Designing a minibinder against a bacterial nucleotidyltransferase domain-containing protein

The target is a nucleotidyltransferase domain-containing protein from bacteria.

Target sequence: MTDLSITPDDLAVCRRSAQRLREQDREAEVARRAETWRLACVAAGLLRERFDATRVVVFGSLADQERSFTRWSDVDIAAWGISPADTFRALGAVMDISDAPLVNLVDVNTCTASLLETIERDGIDV

Starting binder sequence: SRRRRRRRRLERLYKRQKRRLKRVYERGLEIIDKAVSQVDDEEEKEELYEFLSSKFQSLLYELKEEMRKEIKKEEQ

Co-folded model of the target and the binder:
């Protein structure tokens, strides 16, 4: 009967390979979060300078270190102070900053009370 | 590899969904601008803009939530 069992040495090699892959993923996520925070700052600057935003808050996965931040995660931004006449154009301008990740604007005057509570509780002012 | 093929599928899905969001936004902007241009009173223009803008923002939010669900499903 040929030996079909996996040896302790085989398991150790698999473990080391898995650890290296996990480490690479963590490093990539750290770099991705840092790059994405730069995009959020660009968006905040645009909202303040072109649309007179008085407060800008990042929320969602970027603001929550307990959540994974993958290559496909969005940037969620809330803004105060934008004229209702400009809000829809502000959303479009922010969306155009990046092809990936998608940068989403939430106007606090049109969002649900539940979402606003979450933004104010968990968000990070920029 | 399987990881690389999955990444390529997700990239295509994400780009498709981004284009869809942009098309809906551009159509919304066209509809708003056209509707507002047909109204003479400035106060009524502002009210119409705010109403339509709110509806399209809600639509885009819903589409983004559906996109997030699709991405999560494909990431599994």
């Amino acid at each position: 009967m040929t030996d079909l069992s996996i040896t302790p040495d085989d398991l150790a090699v698999c473990r080391r390979s898995a650890q290296r892959l996990r480490e690479q993923d963590r490093e990539a996520e750290v770099a991705r979060r840092a790059e994405t925070w730069r995009l959020a700052c660009v968006a905040a600057g645009l909202l303040r300078e072109r649309f007179d935003a008085t407060r800008v808050v990042v929320f969602g996965s970027l603001a929550d270190q307990e959540r994974s931040f993958t290559r496909w995660s969005d940037v969620d931004i809330a803004a105060w102070g934008i004229s209702p006449a400009d809000t829809f154009r502000a959303l479009g301008a922010v969306m155009d900053i990046s092809d990936a990740p998608l940068v989403n604007l939430v106007d606090v005057n049109t969002c649900t009370a539940s979402l606003l509570e979450t933004i104010e509780r968990d968000g990070i002012d920029v | 590899s399987r990881r690389r093929r999955r990444r390529r599928r997700l990239e295509r899905l994400y780009k498709r969904q981004k284009r869809r969001l942009k098309r809906v936004y551009e159509r919304g902007l066209e509809i708003i601008d056209k509707a507002v241009s047909q109204v003479d009173d400035e106060e009524e223009k502002e009210e119409l803009y705010e109403f339509l803008s709110s509806k399209f923002q809600s639509l885009l939010y819903e589409l983004k939530e559906e996109m997030r669900k699709e991405i999560k499903k494909e990431e599994q």

All structures and outcomes here are computed by a prediction model rather than measured, so real binding may differ.

The first design carries R7D/Y25Q, both in the binder's first helix, and by the model it is about as likely to bind as the start. D7 turns a repulsion from the target's R71 into a salt bridge. Q25 keeps tyrosine's hydrogen bond to the target's F88 backbone and most of its packing, but no longer reaches L91. A gain and a loss may be cancelling, or neither may matter much. The starting sequence remains the current lead.

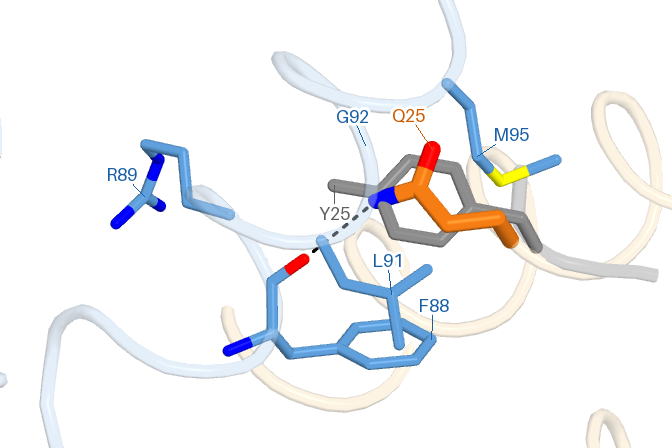
Y25Q near target F88, L91, G92 and M95, with the old side chain gray, the new one orange and target residues blue. Only one of the repeated predictions is pictured each time, with dashes for its possible hydrogen bonds; the description keeps to bonds found in a majority of the models.

With S53W/E75S, in the second helix, the modelled interaction gets much weaker. In the current lead, S53 just grazes the target's F88, while E75 hydrogen-bonds to target T70 and rests against W72. The model cannot place the mutant reliably, so there are no new contacts to interpret. Crowding by the bulky tryptophan is plausible, but either mutation could be responsible.

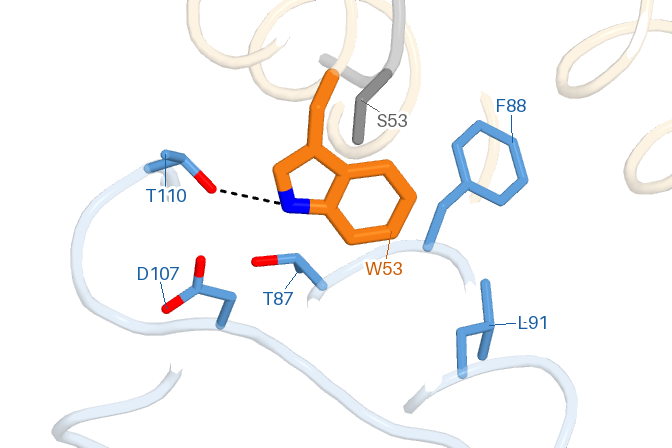
S53W with target T87, F88, L91 and T110.

R7E/K18R makes the binder more likely to bind, by the model. E7 forms a salt bridge with the target's R71 where like charges used to meet. R18 keeps lysine's hydrogen bonds to the target backbone at M95 and S98, and adds a backbone hydrogen bond and a salt bridge at D99. Arginine's broad guanidinium group can serve several oxygen atoms at once, which probably suits this loop, although the mutations' contributions cannot be separated. Both are carried forward in the current lead.

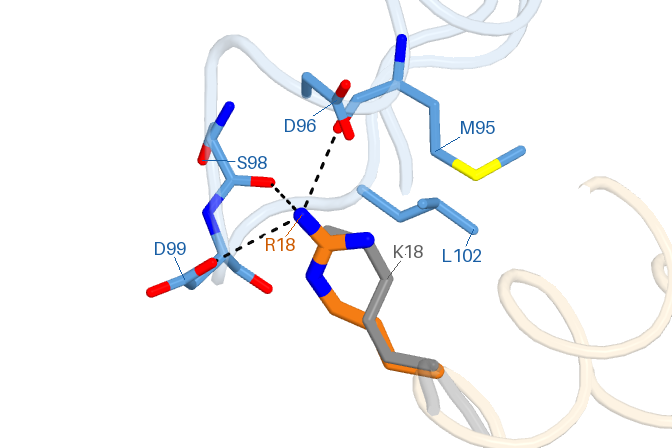
K18R beside target M95, S98, D99 and L102.

Next comes Y49E/S58N, which leaves the modelled interaction essentially unchanged. The binder's Y49 lies against target P84 and A85 and hydrogen-bonds to the A85 backbone. E49 exchanges all this for a salt bridge with target R89, perhaps an even trade. Position 58 only brushes the target's T110 with either side chain. Neither mutation is kept.

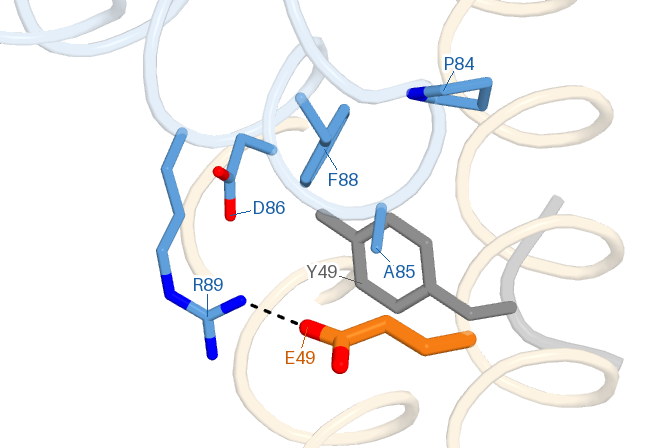
Y49E with target P84, A85 and R89.

Y25R gives a design that the model finds far less likely to bind. Arginine gains a salt bridge with the target's D96, but gives up tyrosine's hydrogen bond to the F88 backbone and its packing against L91 and M95. This part of the target is largely nonpolar, and an ion pair at its edge probably cannot repay the cost of bringing a charge into it.

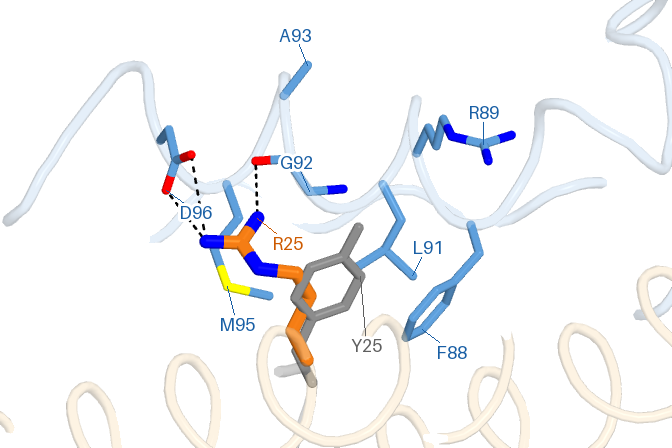
Y25R among target F88, L91, G92, M95 and D96.

After R3K, the predicted likelihood of binding is about the same. R3, near the binder's N terminus, touches target L21 and forms a salt bridge with D25, whereas lysine finds no lasting partner. These peripheral contacts therefore seem to contribute little. The current lead keeps R3.

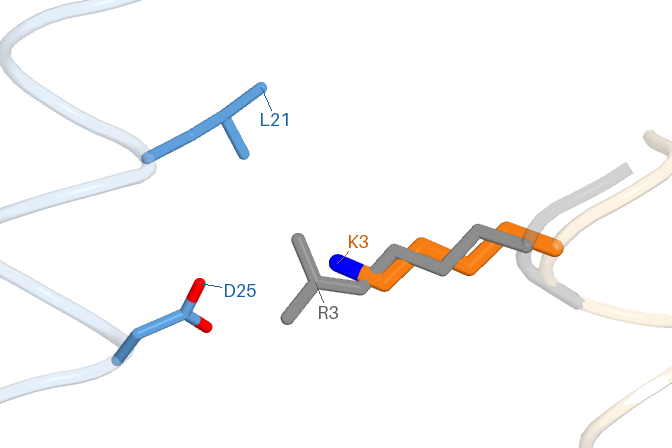
R3K near target L21 and D25.

At the other end of the binder, E75D makes no appreciable difference to the modelled interaction. Aspartate keeps the negative charge but is one carbon shorter, and it loses the hydrogen bond to target T70 and most of the contact with W72. Those contacts appear dispensable here, and the current lead is unchanged.

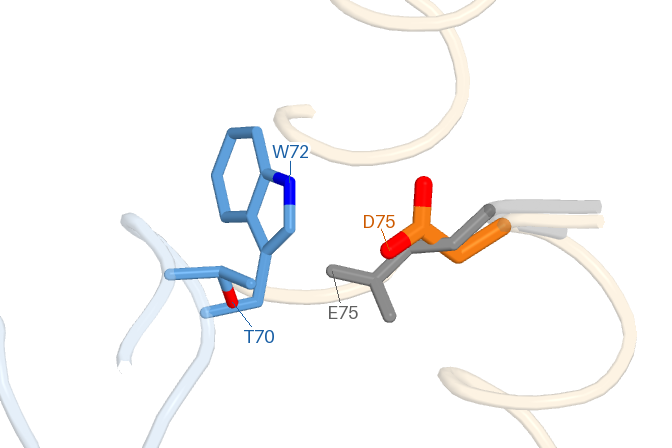
E75D beside target T70 and W72.

The F56M/Y61F design is, by the model, about as likely to bind as the current lead. Methionine takes over phenylalanine's packing against target F88, and F61 meets target L115 as tyrosine did. Both positions remain large and hydrophobic, which may be all these surfaces ask for. The pair is not carried forward.

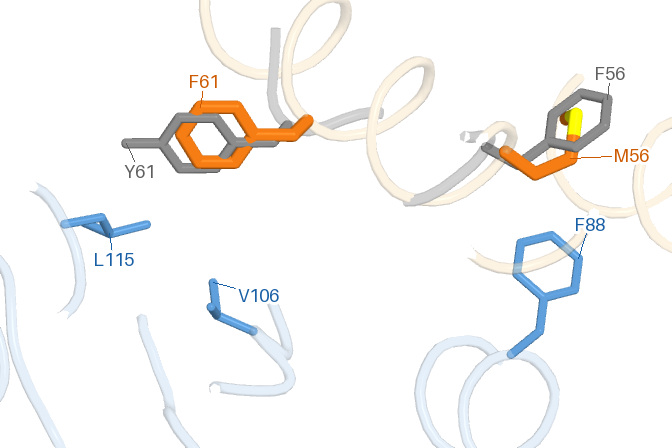
F56M and Y61F with target F88, V106 and L115.

With Y49R, the modelled interaction holds roughly steady. Arginine still lies against the target's A85, but loses the backbone hydrogen bond there and brings its positive charge close to target R89. Since both an acid and a base have been tolerated at binder position 49, charge pairing with R89 is unlikely to be decisive from there. Y49 stays.

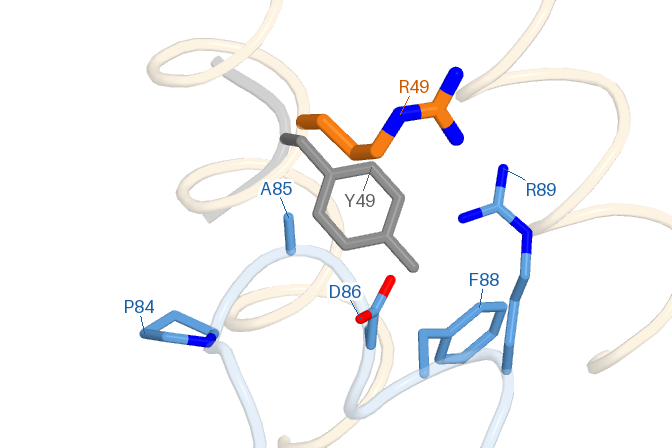
Y49R near target P84, A85 and R89.

R68V, in the second helix, makes the modelled interaction stronger. Arginine formed salt bridges with the target's D74 and D76, and valine hardly reaches D74. However, the binder's K64, one helical turn away, now pairs with both acids, and E7 gains a hydrogen bond to target W72. One reading is that a single positive side chain serves this acidic patch better than two competing neighbours. V68 joins E7 and R18 in the current lead.

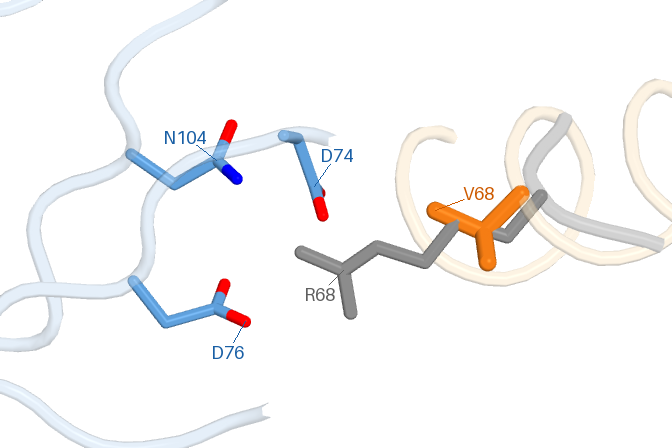
R68V with target D74, D76 and N104.

S53N/V68R is less likely to bind, by the model, and is set aside. The restored R68 recovers its salt bridges to target D74 and D76, while E7 loses its hydrogen bond to target W72. N53 hydrogen-bonds to the target's P84 backbone and presses against T87, which serine only skimmed. Undoing a favorable mutation probably costs something, though this design cannot apportion the loss.

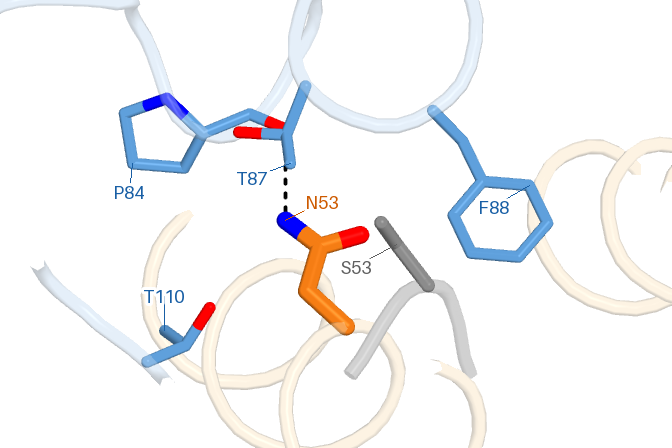
S53N beside target P84, T87 and F88.

For R18E/Y49W, the predicted likelihood of binding falls sharply. E18 cannot donate arginine's hydrogen bonds to the target backbone at M95, S98 and D99, and it faces D99 with a like charge. W49 preserves tyrosine's contacts with target A85, and leans on R89 instead of hydrogen-bonding to it. Given the earlier tolerance at position 49, the charge reversal is the likelier cause, but it is not tested alone.

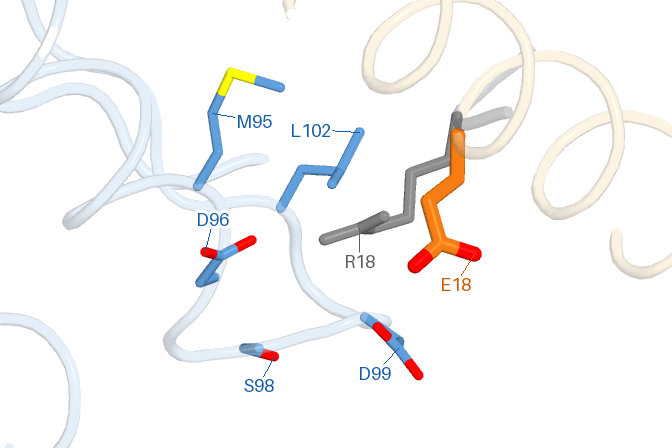
R18E with target M95, D96, S98 and D99.

The modelled interaction gets weaker with Y14R/S54K. The binder's Y14 packs against target W72 and A100 and hydrogen-bonds to the L102 backbone. R14 stays against W72, but bonds to that residue's backbone instead and forms a salt bridge with target D74. Meanwhile the neighbouring R18 loses its hydrogen bonds to target M95 and S98, which may outweigh the new ion pair. K54 makes fuller contact with target T110 than serine did. Neither mutation is kept.

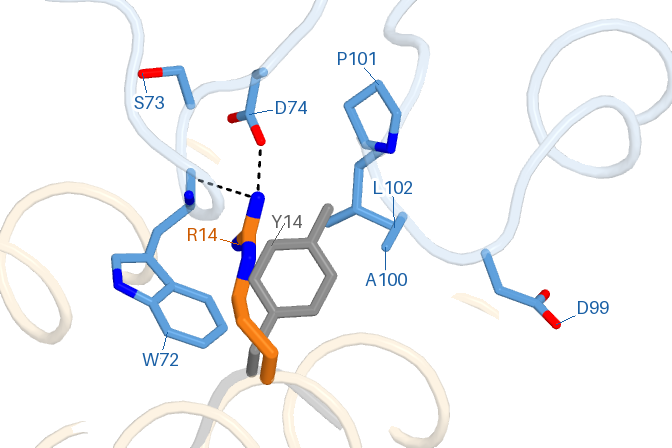
Y14R among target W72, D74, A100 and L102.

Y25W leaves the binder about as likely to bind, by the model. Tryptophan retains the hydrogen bond to the target's F88 backbone and the packing against F88 and G92, though it loses L91. Like tyrosine and glutamine, it is an uncharged hydrogen-bond donor, which may be why it is tolerated where arginine was not. The current lead keeps Y25.

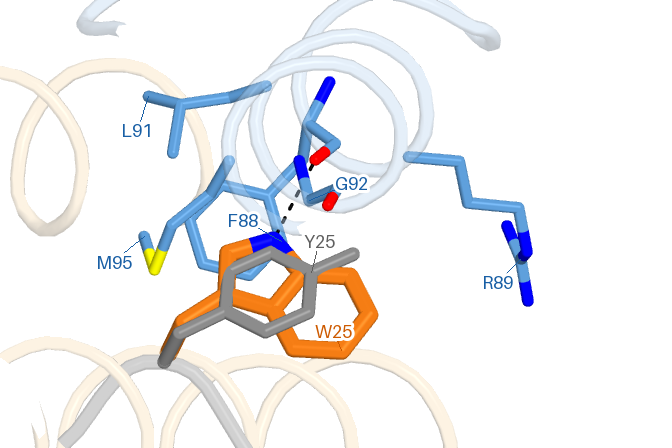
Y25W near target F88, L91 and G92.

E11R/Y49H weakens the modelled interaction. R11 still rests on the target's W72, but now places a positive charge near R71. H49 keeps touching target A85 without tyrosine's hydrogen bonds to the A85 backbone and R89. Repulsion from R71 is a reasonable explanation, since position 49 has been forgiving, but histidine could share the responsibility. The pair is dropped.

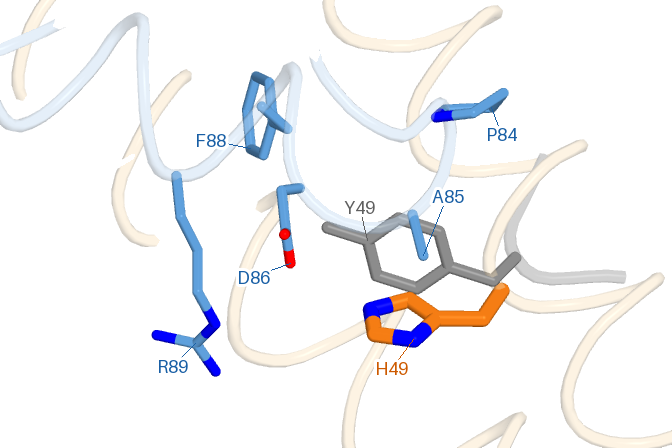
Y49H with target P84, A85 and R89.

With I71F, late in the second helix, the binder becomes much less likely to bind, by the model. Phenylalanine packs against the target's W72, which isoleucine only grazed. Elsewhere, the binder's M67 loses contact with target L102, and E75 lets go of target T70. The larger ring may wedge this end of the helix away from the target, so that a local gain costs the overall fit.

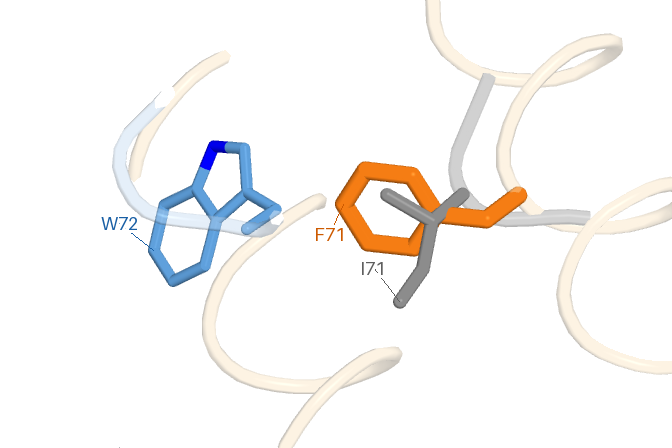
I71F beside target W72.

Tried alone, S53N makes the modelled interaction weaker. Serine lightly touches the target's T87 and F88, whereas asparagine packs against F88, and the binder's E65 now sits near the like-charged target D74. These contacts do not clearly explain the loss. Still, every design that enlarges position 53 has fared worse, suggesting there is little room here, and S53 stays.

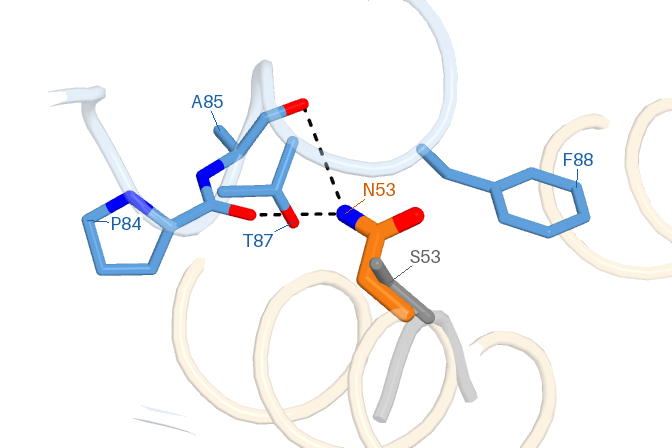
S53N with target P84, A85, T87 and F88.

S54K by itself has no clear effect on the predicted likelihood of binding. The long lysine side chain settles against target T110, which serine scarcely reached, but the contact brings no evident benefit and the mutation is not adopted. This result points to Y14R as the probable source of the loss in Y14R/S54K.

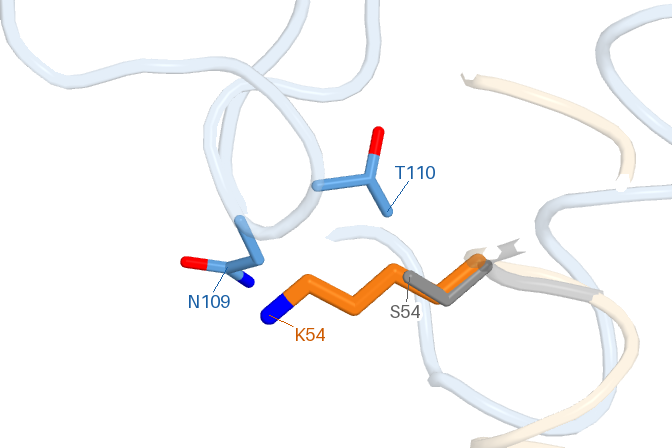
S54K near target N109 and T110.

Y61L/E75M produces a much weaker modelled interaction. The binder's Y61 covers target V106 and L115, while the shorter leucine holds no stable contact. M75 lies against target W72, in place of glutamate's hydrogen bond to T70. Earlier, F61 and D75 were tolerated, preserving the ring and the charge respectively. Losing either feature, or both, could account for the drop.

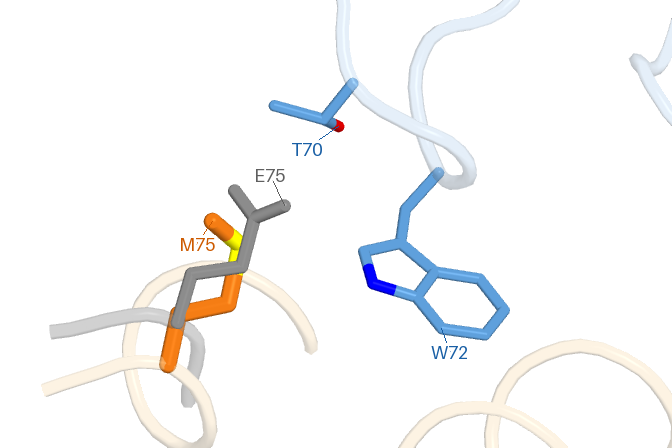
E75M with target T70 and W72.

The best design overall is the current lead, R7E/K18R/R68V. By the model it is more likely to bind than the start, and its interface is predicted with confidence.

Final binder sequence: SRRRRRERRLERLYKRQRRRLKRVYERGLEIIDKAVSQVDDEEEKEELYEFLSSKFQSLLYELKEEMVKEIKKEEQ

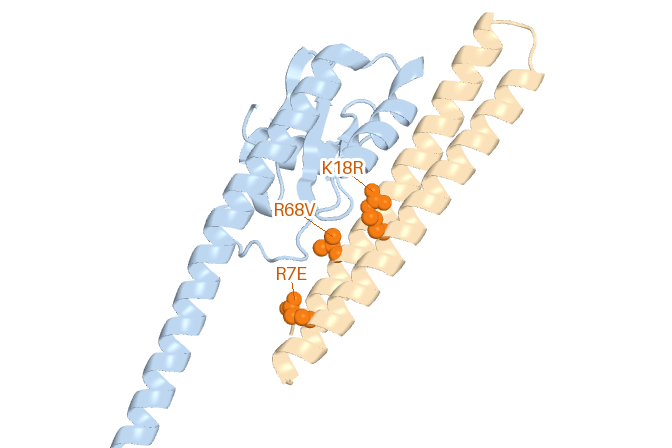
The whole final complex, with the target pale blue, the binder pale orange and the side chains changed by R7E/K18R/R68V as orange spheres.

The predictions favor a binder that covers the target's nonpolar surface around F88 and L91 with uncharged side chains, here Y25, L29, I32, F56 and L60. Position 25 appears to need a neutral hydrogen-bond donor for the F88 backbone, and position 56 accepts methionine. Aromatic rings are favored at binder position 14, against target W72 and A100, and probably at 61, against target V106 and L115.

Around that core, the predictions favor carefully placed charges: glutamate at binder position 7 for target R71, arginine at 18 for target D99 and the nearby backbone, and lysine at 64 for target D74 and D76, with valine rather than arginine at 68. Binder positions 3, 49, 54 and 58 look tolerant. The model disfavors arginine at 25 and probably at 14 and 11, an acid at 18, and added bulk at 53 or 71, even when such a mutation adds a contact of its own.